# Reshaping a nanobody's loops against a DUF5611 domain-containing protein

The nanobody covered a largely helical surface of its target, a DUF5611 domain-containing protein. That surface was rich in acidic side chains, with hydrophobic patches and a few basic residues among them.

Target sequence: MSKYLVKVRSFINGKLHEPGDEVEFVGKAGSNLELITGENAVHKEVEKEPSSEELLELDQLRDIYEEMFGERPHKNTSAKTLKEKIDERRKELGV

Starting nanobody: QVQLVESGGGLVQAGDSLRLSCAASGLSIGYYNMGWFRQAPGREREFVASINYLSTTSYGTDSVKGRFAISRDNAKNTMYLQMNSLKPEDTAVYYCAARLRFSSYGEYDYWGQGTQVTVSS

The predicted pose of the binder on its target:
């Protein structure tokens, strides 16, 4: 049984856990858990953090989306998805 | 890292045409307000033309309007300034620039290094 660090608020083994909790878990760990100990333990690969330029462009795309659609995009909508939706709308408008 | 690189400047005679290019990396120009500015020696930087993400264009002065045309090619991530009927007073360093929507009021956030345009009489 491997010990993991909880990275985000998660429901694990029938209990709610907060970031910073340590839990023992059997099974395939998701991105919400970081392996601490175990035989042949390795840290899970952490997703690459976006650059400051990527974050600024994401905010730019969110602002454009809001102007075109009249509402803020969902906070988890990717830059790729925002571009696709904006481009589709631009095609409809002939711009 | 955002980079804007101008090209296409040079020495021409009055009445000639030039097309300037602004190649961008680190941003997708189709989602920004893009602009051209120019600065002649001893003068303040002057707005020339802009194009927004809806392809709406604006031009600085009446003498530029009708002679210059801003455009872009999103697939090449490049903005253009077509300059026709060039005059000696068009002599300047030309800069391309990009503006973020959440940036300081009215200011452009990214600038190229400039390309020299010289129009001889």
């Amino acid at each position: 049984m491997s010990k993991y660090l909880v990275k985000v608020r998660s429901f694990i083994n029938g209990k709610l856990h907060e970031p910073g909790d340590e839990v023992e878990f059997v099974g395939k760990a998701g991105s919400n858990l970081e392996l601490i100990t175990g035989e042949n333990a390795v840290h899970k690969e952490v997703e690459k953090e976006p650059s400051s330029e990527e974050l600024l462009e994401l905010d730019q795309l969110r602002d454009i989306y809001e102007e075109m659609f009249g509402e803020r995009p969902h906070k988890n909508t990717s830059a790729k998805t925002l571009k696709e939706k904006i481009d589709e709308r631009r095609k409809e408008l002939g711009v | 890292q955002v980079q804007l690189v101008e090209s296409g400047g040079g020495l021409v005679q009055a009445g000639d045409s030039l097309r300037l290019s602004c190649a961008a990396s680190g941003l997708s120009i189709g989602y920004y307000n893009m602009g051209w500015f120019r600065q002649a020696p001893g003068r303040e930087r002057e707005f020339v033309a802009s194009i927004n993400y809806l392809s709406t264009t604006s031009y600085g002065t009446d003498s530029v309007k009708g002679r210059f045309a801003i455009s872009r090619d999103n697939a090449k991530n490049t903005m253009y300034l077509q300059m026709n009927s060039l005059k000696p007073e068009d002599t300047a360093v030309y800069y391309c620039a990009a503006r973020l929507r959440f940036s300081s009021y009215g200011e452009y956030d990214y600038w190229g290094q400039g390309t020299q345009v010289t129009v001889s009489s």

All structures and outcomes here were computed predictions, not laboratory measurements.

At the start, the binder's first loop, CDR1, reached from the target's Glu57 to its Arg90. CDR2 lay against the target's Ile64 and Glu67, and CDR3 followed the target helix from Leu56 to Glu67. Each new design was made by mutating the best nanobody so far, called the working design, and was compared with it.

## Around the target's Arg90 and along CDR1

The first design combined p.Gly30Glu and p.Phe102Ser, and basically the pair pushed predicted binding upward. In CDR1, Gly30 had hydrogen-bonded to the target's Arg90 through its backbone. Glu30 formed a salt bridge with that arginine instead, though it also brought negative charge near the target's Asp87. In CDR3, Ser102 gave up the phenylalanine's packing against target Leu56 and Asp59, while the binder's Tyr110 settled onto Leu56. Neither mutation could be credited alone, and both were carried forward.

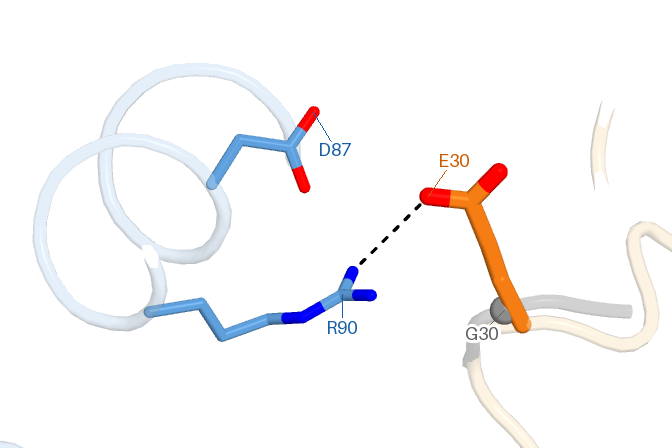
The p.Gly30Glu mutation beside target Asp87 and Arg90, with the old side chain gray, the new one orange and target residues blue. Dashes in these pictures mark polar contacts in a single prediction; the text counts only contacts that most of the models share.

For the p.Leu54Val variant, predicted affinity declined sharply. Leu54 in CDR2 had only grazed the target's Met68, Arg90 and Val95, yet with the shorter, beta-branched valine the nanobody could not be placed reliably. Such light contacts did not explain so large a loss, and leucine stayed.

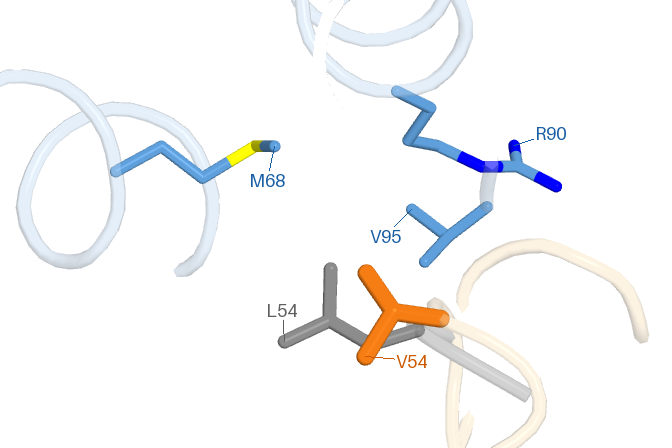
The p.Leu54Val variant laid onto the earlier design's pose, with target Met68, Arg90 and Val95.

When p.Leu27Thr was introduced into the working design, modelled binding fell steeply. Leu27 in CDR1 had merely brushed the target's Glu57, and the threonine variant had no dependable binding arrangement. The leucine, which was retained, may have supported the loop's shape from within.

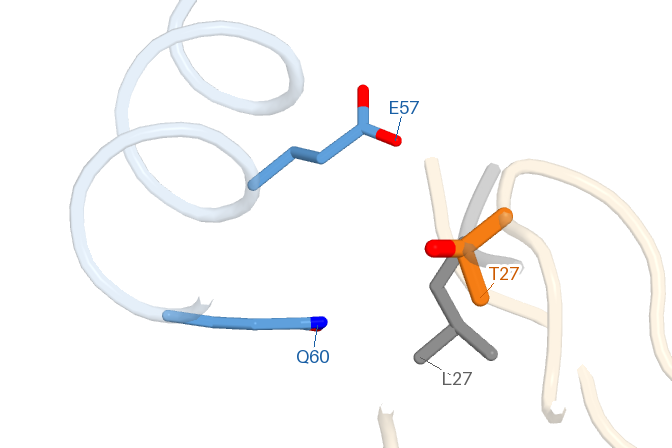
The p.Leu27Thr mutation near target Glu57 and Gln60.

Predicted binding after p.Glu30Pro remained comparable. Proline lost the salt bridge and only skimmed the target's Arg90, but it also removed the like charge beside target Asp87. The binder's Ser28 gained a hydrogen bond to target Lys83 and its Tyr32 gained packing on target Glu57, while its Tyr31 and Tyr110 slipped off target Ile64 and Leu56. Gains and losses plausibly cancelled, and Glu30 stayed.

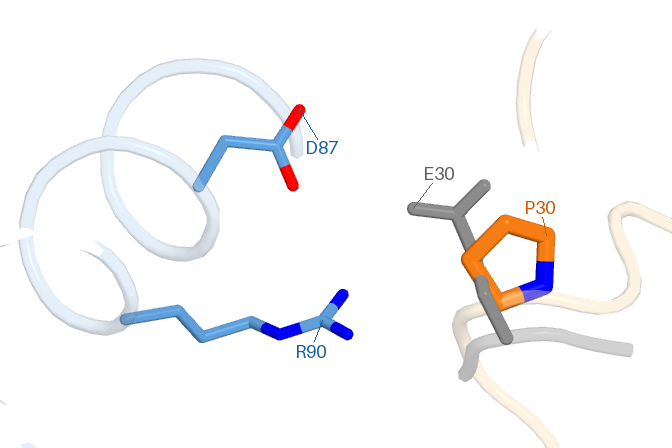
The p.Glu30Pro mutation with target Asp87 and Arg90.

## CDR2 and its neighboring loops

The p.Leu54Trp variant brought no real gain or loss in expected affinity. Where leucine had made glancing contact, the large indole hydrogen-bonded to the target's Glu67 and lay against its Glu67, Met68, Leu93 and Val95. A broader contact did not automatically make a better design, and the working design kept Leu54.

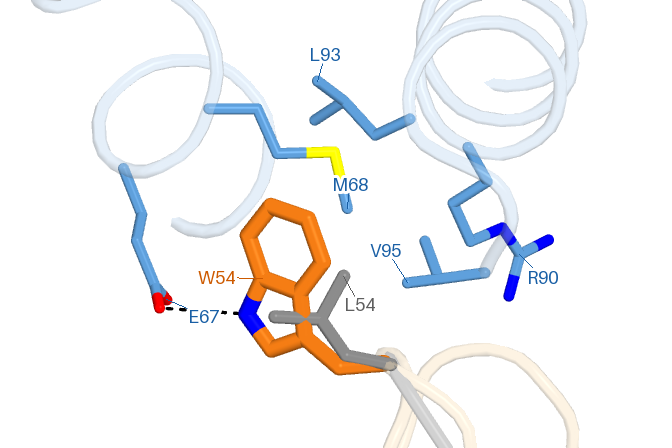
The p.Leu54Trp mutation among target Glu67, Met68, Arg90, Leu93 and Val95.

Together, p.Ser28Thr and p.Tyr53Phe pushed predicted binding downward. Ser28 in CDR1 had hydrogen-bonded to the target's Glu57 through both backbone and side chain. Tyr53 in CDR2 had rested on target Ile64 and Met68, with a hydrogen bond to Glu67 and a backbone bond to Arg90. The variant's placement was too uncertain to show which mutation was responsible, and the pair was set aside.

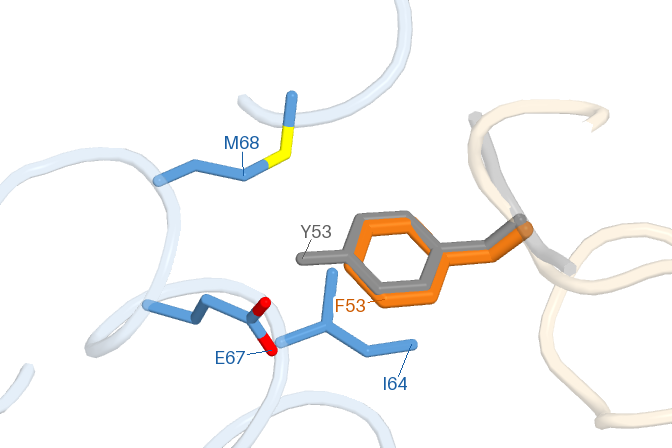
The p.Tyr53Phe mutation with target Ile64, Glu67 and Met68.

For the variant carrying p.Gly26Glu and p.Ser102Tyr, computed affinity declined. Gly26 in CDR1 had scarcely reached the target's Glu53, and Ser102 in CDR3 had held no steady contact. No trustworthy complex emerged. Repulsion between the two glutamates was one possible cause, but the tyrosine's effect could not be separated from it. Neither mutation was kept.

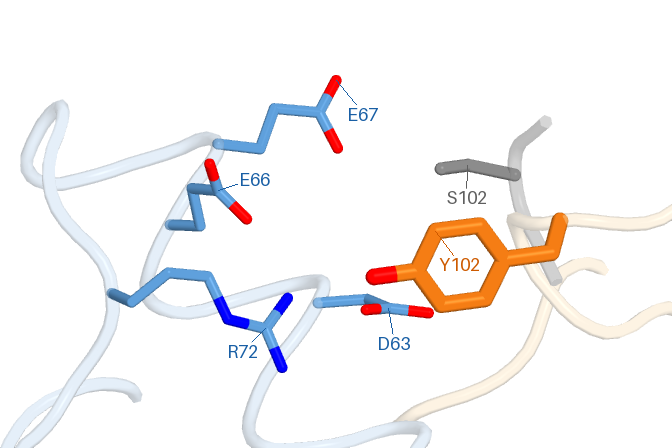
The p.Ser102Tyr mutation laid onto the earlier design's pose, with the target's Asp63, Glu66, Glu67 and Arg72.

When p.Tyr32Asp and p.Tyr110His were introduced, predicted binding dropped far below that of the working design. Tyr32 in CDR1 had hydrogen-bonded to target Glu57 and leaned on target Gln60, while Tyr110 in CDR3 had covered target Leu56. The variant could not be positioned with confidence and was discarded. An aspartate facing an acidic helix was a likely liability, although the histidine may also have contributed.

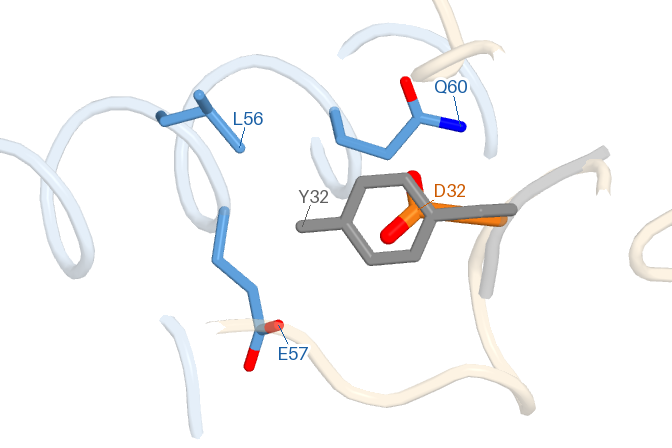
The p.Tyr32Asp mutation laid onto the earlier design's pose, with target Leu56, Glu57 and Gln60.

Modelled binding after p.Ser28Thr and p.Tyr53Trp improved. Thr28 preserved serine's hydrogen bonds to the target's Glu57. Trp53 kept the packing on target Ile64 and the backbone bond to Arg90, but lost tyrosine's contacts with Glu67 and Met68. The binder's Leu54 now packed against that methionine and its Tyr32 against target Glu57, while its Tyr31 eased off Ile64. Both mutations were carried forward.

This design differed from the earlier Thr28 design only at position 53, so tryptophan suited that site better than phenylalanine. Both lack tyrosine's hydroxyl, which suggested that the larger ring made the difference.

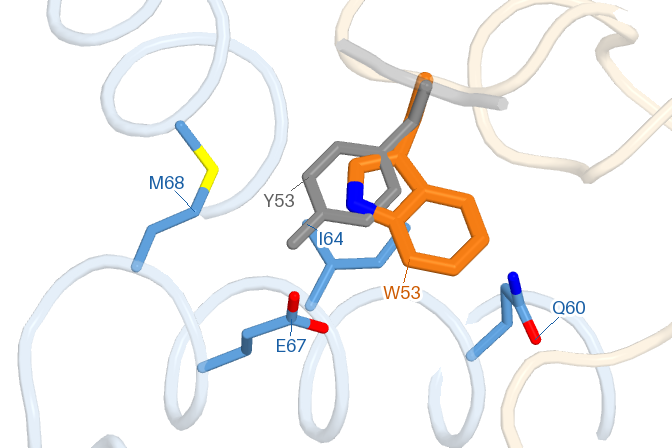
The p.Tyr53Trp mutation with target Gln60, Ile64, Glu67 and Met68.

## The edges at the target's Glu53 and Met68

The p.Gly26Lys variant was a keeper, predicted to bind the target better. Glycine had hardly touched the target's Glu53, whereas lysine packed against it. No salt bridge appeared, but a long, positively charged side chain probably suited this acidic edge. Lys26 joined the working design.

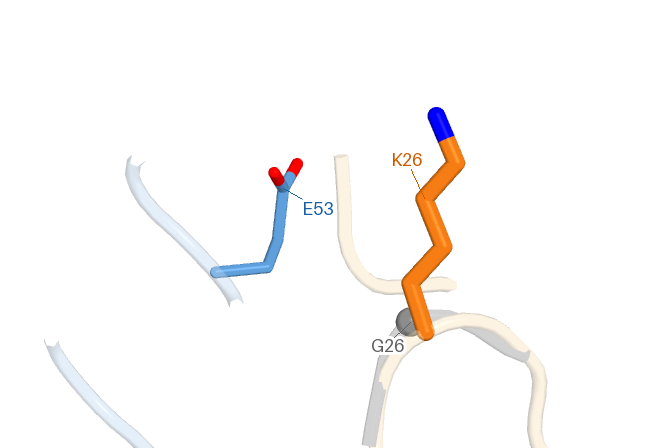
The p.Gly26Lys mutation beside target Glu53.

Basically, p.Leu54Phe sent expected binding steeply downward. The binder's Leu54 had been resting on target Met68, and with phenylalanine no convincing pose was found. Size alone was a poor explanation, since tryptophan had been tolerated here, although that was before the neighboring Trp53 arrived. Leucine was retained.

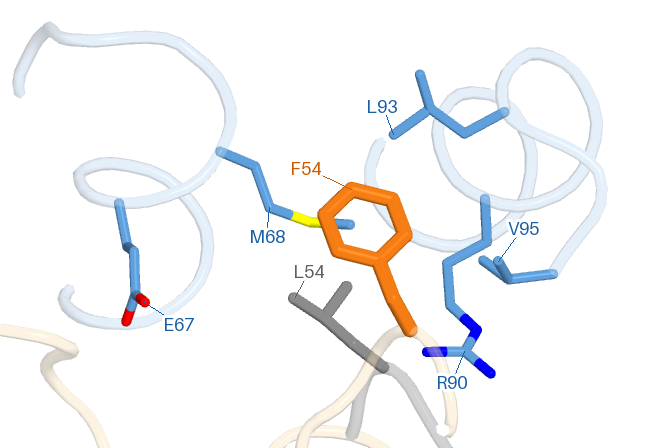
The p.Leu54Phe mutation among target Glu67, Met68, Arg90, Leu93 and Val95.

## Around the target's Gln60

For the p.Tyr32Leu variant, predicted affinity declined greatly. The binder's Tyr32 had lain against target Glu57 and Gln60 and hydrogen-bonded to the glutamate. Leucine offered neither a flat ring nor a hydroxyl, which may explain why the complex became uncertain. Tyrosine stayed.

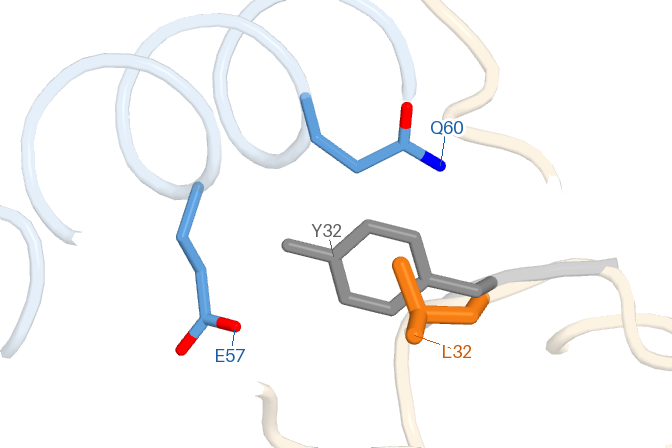
The p.Tyr32Leu variant laid onto the earlier design's pose, with target Glu57 and Gln60.

When p.Leu100Thr was introduced, computed binding became much weaker. Leu100 in CDR3 had brushed the target's Gln60, and threonine touched target Leu56 and Gln60 just as lightly. The contacts did not account for the loss, and the mutation was dropped.

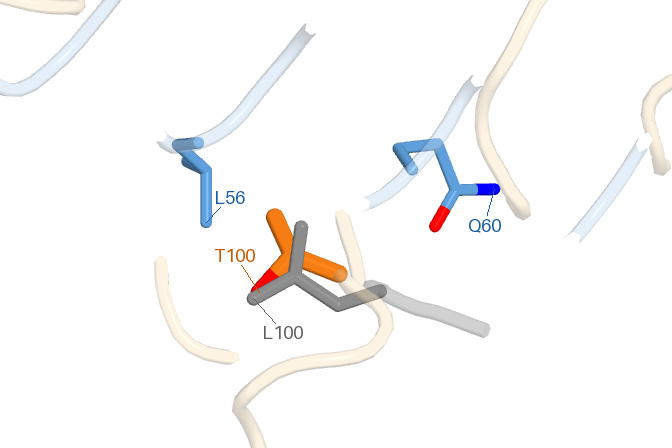
The p.Leu100Thr mutation near target Leu56 and Gln60.

Predicted binding after p.Arg99Gln improved. Arg99 in CDR3 had made no lasting contact, and glutamine only just reached the target's Gln60. However, the binder's adjacent Leu100 now packed against Gln60, so the benefit may have come indirectly, from a better-seated loop. Gln99 was carried forward.

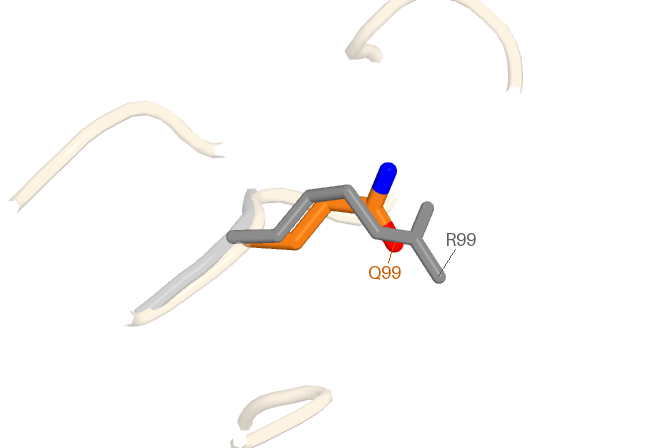
The p.Arg99Gln mutation, with no target residue close enough to be drawn.

## CDR1 and CDR3 across the helices

The variant with p.Thr28Leu and p.Tyr110Met was one to drop, predicted to bind worse. Leu28 lost threonine's hydrogen bonds to target Glu57 and only grazed that residue and Lys83. Met110 did not maintain tyrosine's contact with target Leu56. The binder's Lys26 also stopped packing on target Glu53, and its Tyr32 let go of Glu57. The loosening appeared to spread along CDR1, though neither mutation could be blamed alone.

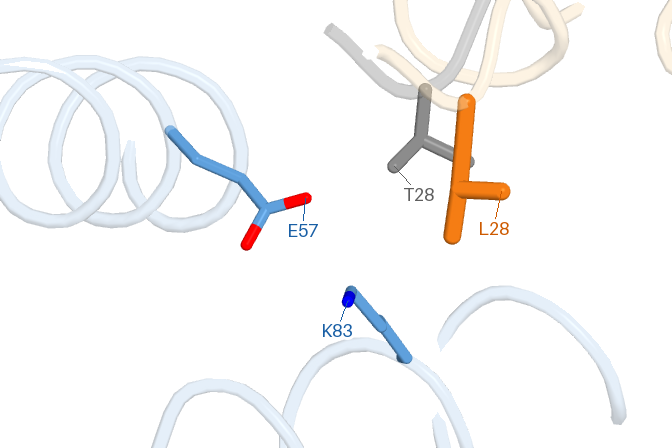
The p.Thr28Leu mutation with target Glu57 and Lys83.

The reversion p.Glu30Gly pushed modelled binding far downward. The salt bridge to target Arg90 gave way to a backbone hydrogen bond. The binder's Tyr31 and Trp53 gained packing on target Asp87 and Met68, its Leu54 shifted from Met68 to target Val95, and its Leu100 lost its packing on target Gln60.

Because proline had been tolerated without a salt bridge in an earlier working design, charge was probably not the whole explanation. Glycine's flexibility may also have loosened the loop. Glu30 stayed.

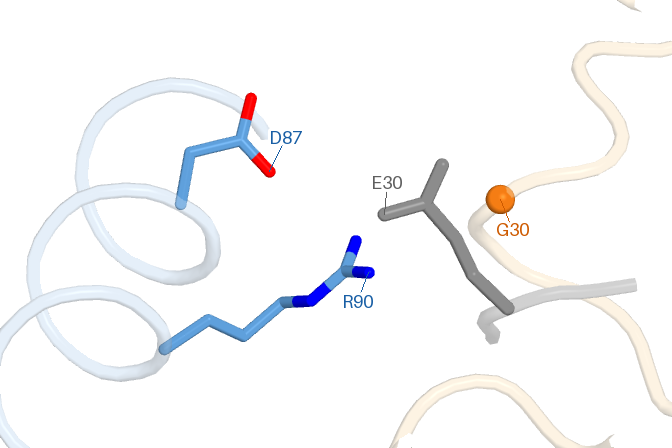
The p.Glu30Gly mutation with target Asp87 and Arg90.

For the p.Tyr31Leu variant, expected affinity fell sharply. The binder's Tyr31 had nestled among the target's Leu61, Ile64, Lys83 and Ile86, hydrogen-bonding to Asp87 and, through its backbone, to Gln60. The leucine variant had no reliable placement and was rejected. It presumably could not fill this largely hydrophobic site as the ring had, and it had no hydroxyl to offer the aspartate.

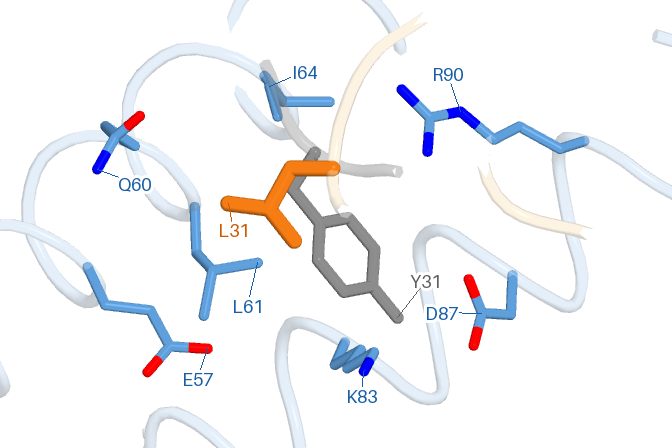
The p.Tyr31Leu mutation among target Glu57, Gln60, Leu61, Ile64, Lys83, Asp87 and Arg90.

When p.Tyr32His and p.Arg101Asn were introduced together, predicted binding declined heavily. His32 still lay on target Gln60 but lost tyrosine's hold on Glu57. In CDR3, Asn101 kept the backbone bond to target Gln60 and the packing on Asp63, but lost arginine's contact with Ile64 and its packing and salt bridge with Glu67.

The binder also lost Thr28's backbone bond and some packing by Tyr31 and Leu54, while its Glu30 and Trp53 gained some. Each mutation removed a partner for a target glutamate, so either could have driven the decline. Neither was kept.

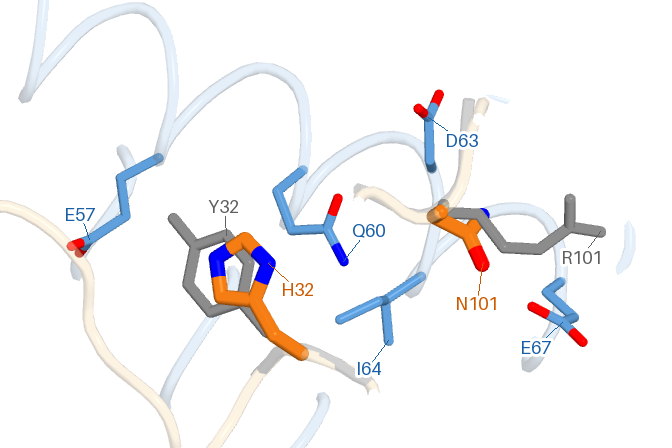
The p.Arg101Asn and p.Tyr32His mutations with target Glu57, Gln60, Asp63, Ile64 and Glu67.

## The whole interface

The best design carried p.Gly26Lys, p.Ser28Thr, p.Gly30Glu, p.Tyr53Trp, p.Arg99Gln and p.Phe102Ser. It was predicted to bind far better than the starting nanobody, and its interface was modelled with confidence.

Final nanobody: QVQLVESGGGLVQAGDSLRLSCAASKLTIEYYNMGWFRQAPGREREFVASINWLSTTSYGTDSVKGRFAISRDNAKNTMYLQMNSLKPEDTAVYYCAAQLRSSSYGEYDYWGQGTQVTVSS

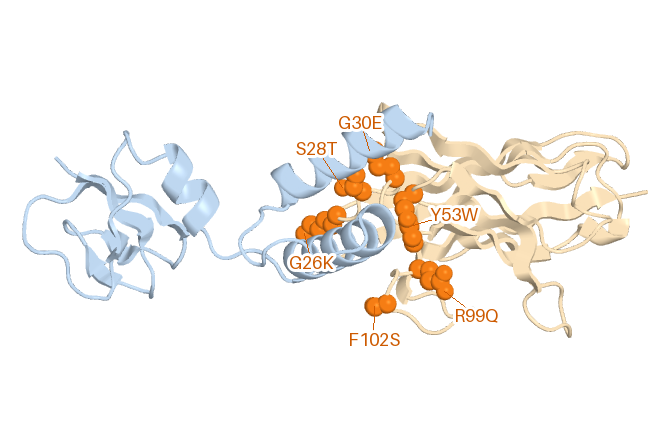
The whole final complex, with the target pale blue, the binder pale orange and side chains that differ from the start as orange spheres.

The predictions favored a binder anchored by CDR1. Tyrosine at 31 supplied a ring for the hydrophobic site and a hydroxyl for target Asp87, while tyrosine at 32 and a small hydroxyl-bearing residue at 28 held target Glu57. Lysine at 26 and glutamate at 30 complemented the target's Glu53 and Arg90.

In CDR2, the favored pairing was tryptophan at 53 and leucine at 54, over the target's Ile64, Glu67 and Met68. In CDR3, it was glutamine at 99 with leucine at 100, beside target Gln60. The binder's Arg101 and Tyr110 completed the interface at target Glu67 and Leu56, although each was only changed alongside another mutation.

The predictions went against replacing either CDR1 tyrosine with leucine, returning to glycine at 30, or putting valine or phenylalanine at 54. They also disfavored, less certainly, acidic residues at 26 or 32 facing the target's glutamates. At 27 and 100 they strongly preferred leucine to threonine, even where the leucine seemed to touch very little of the target.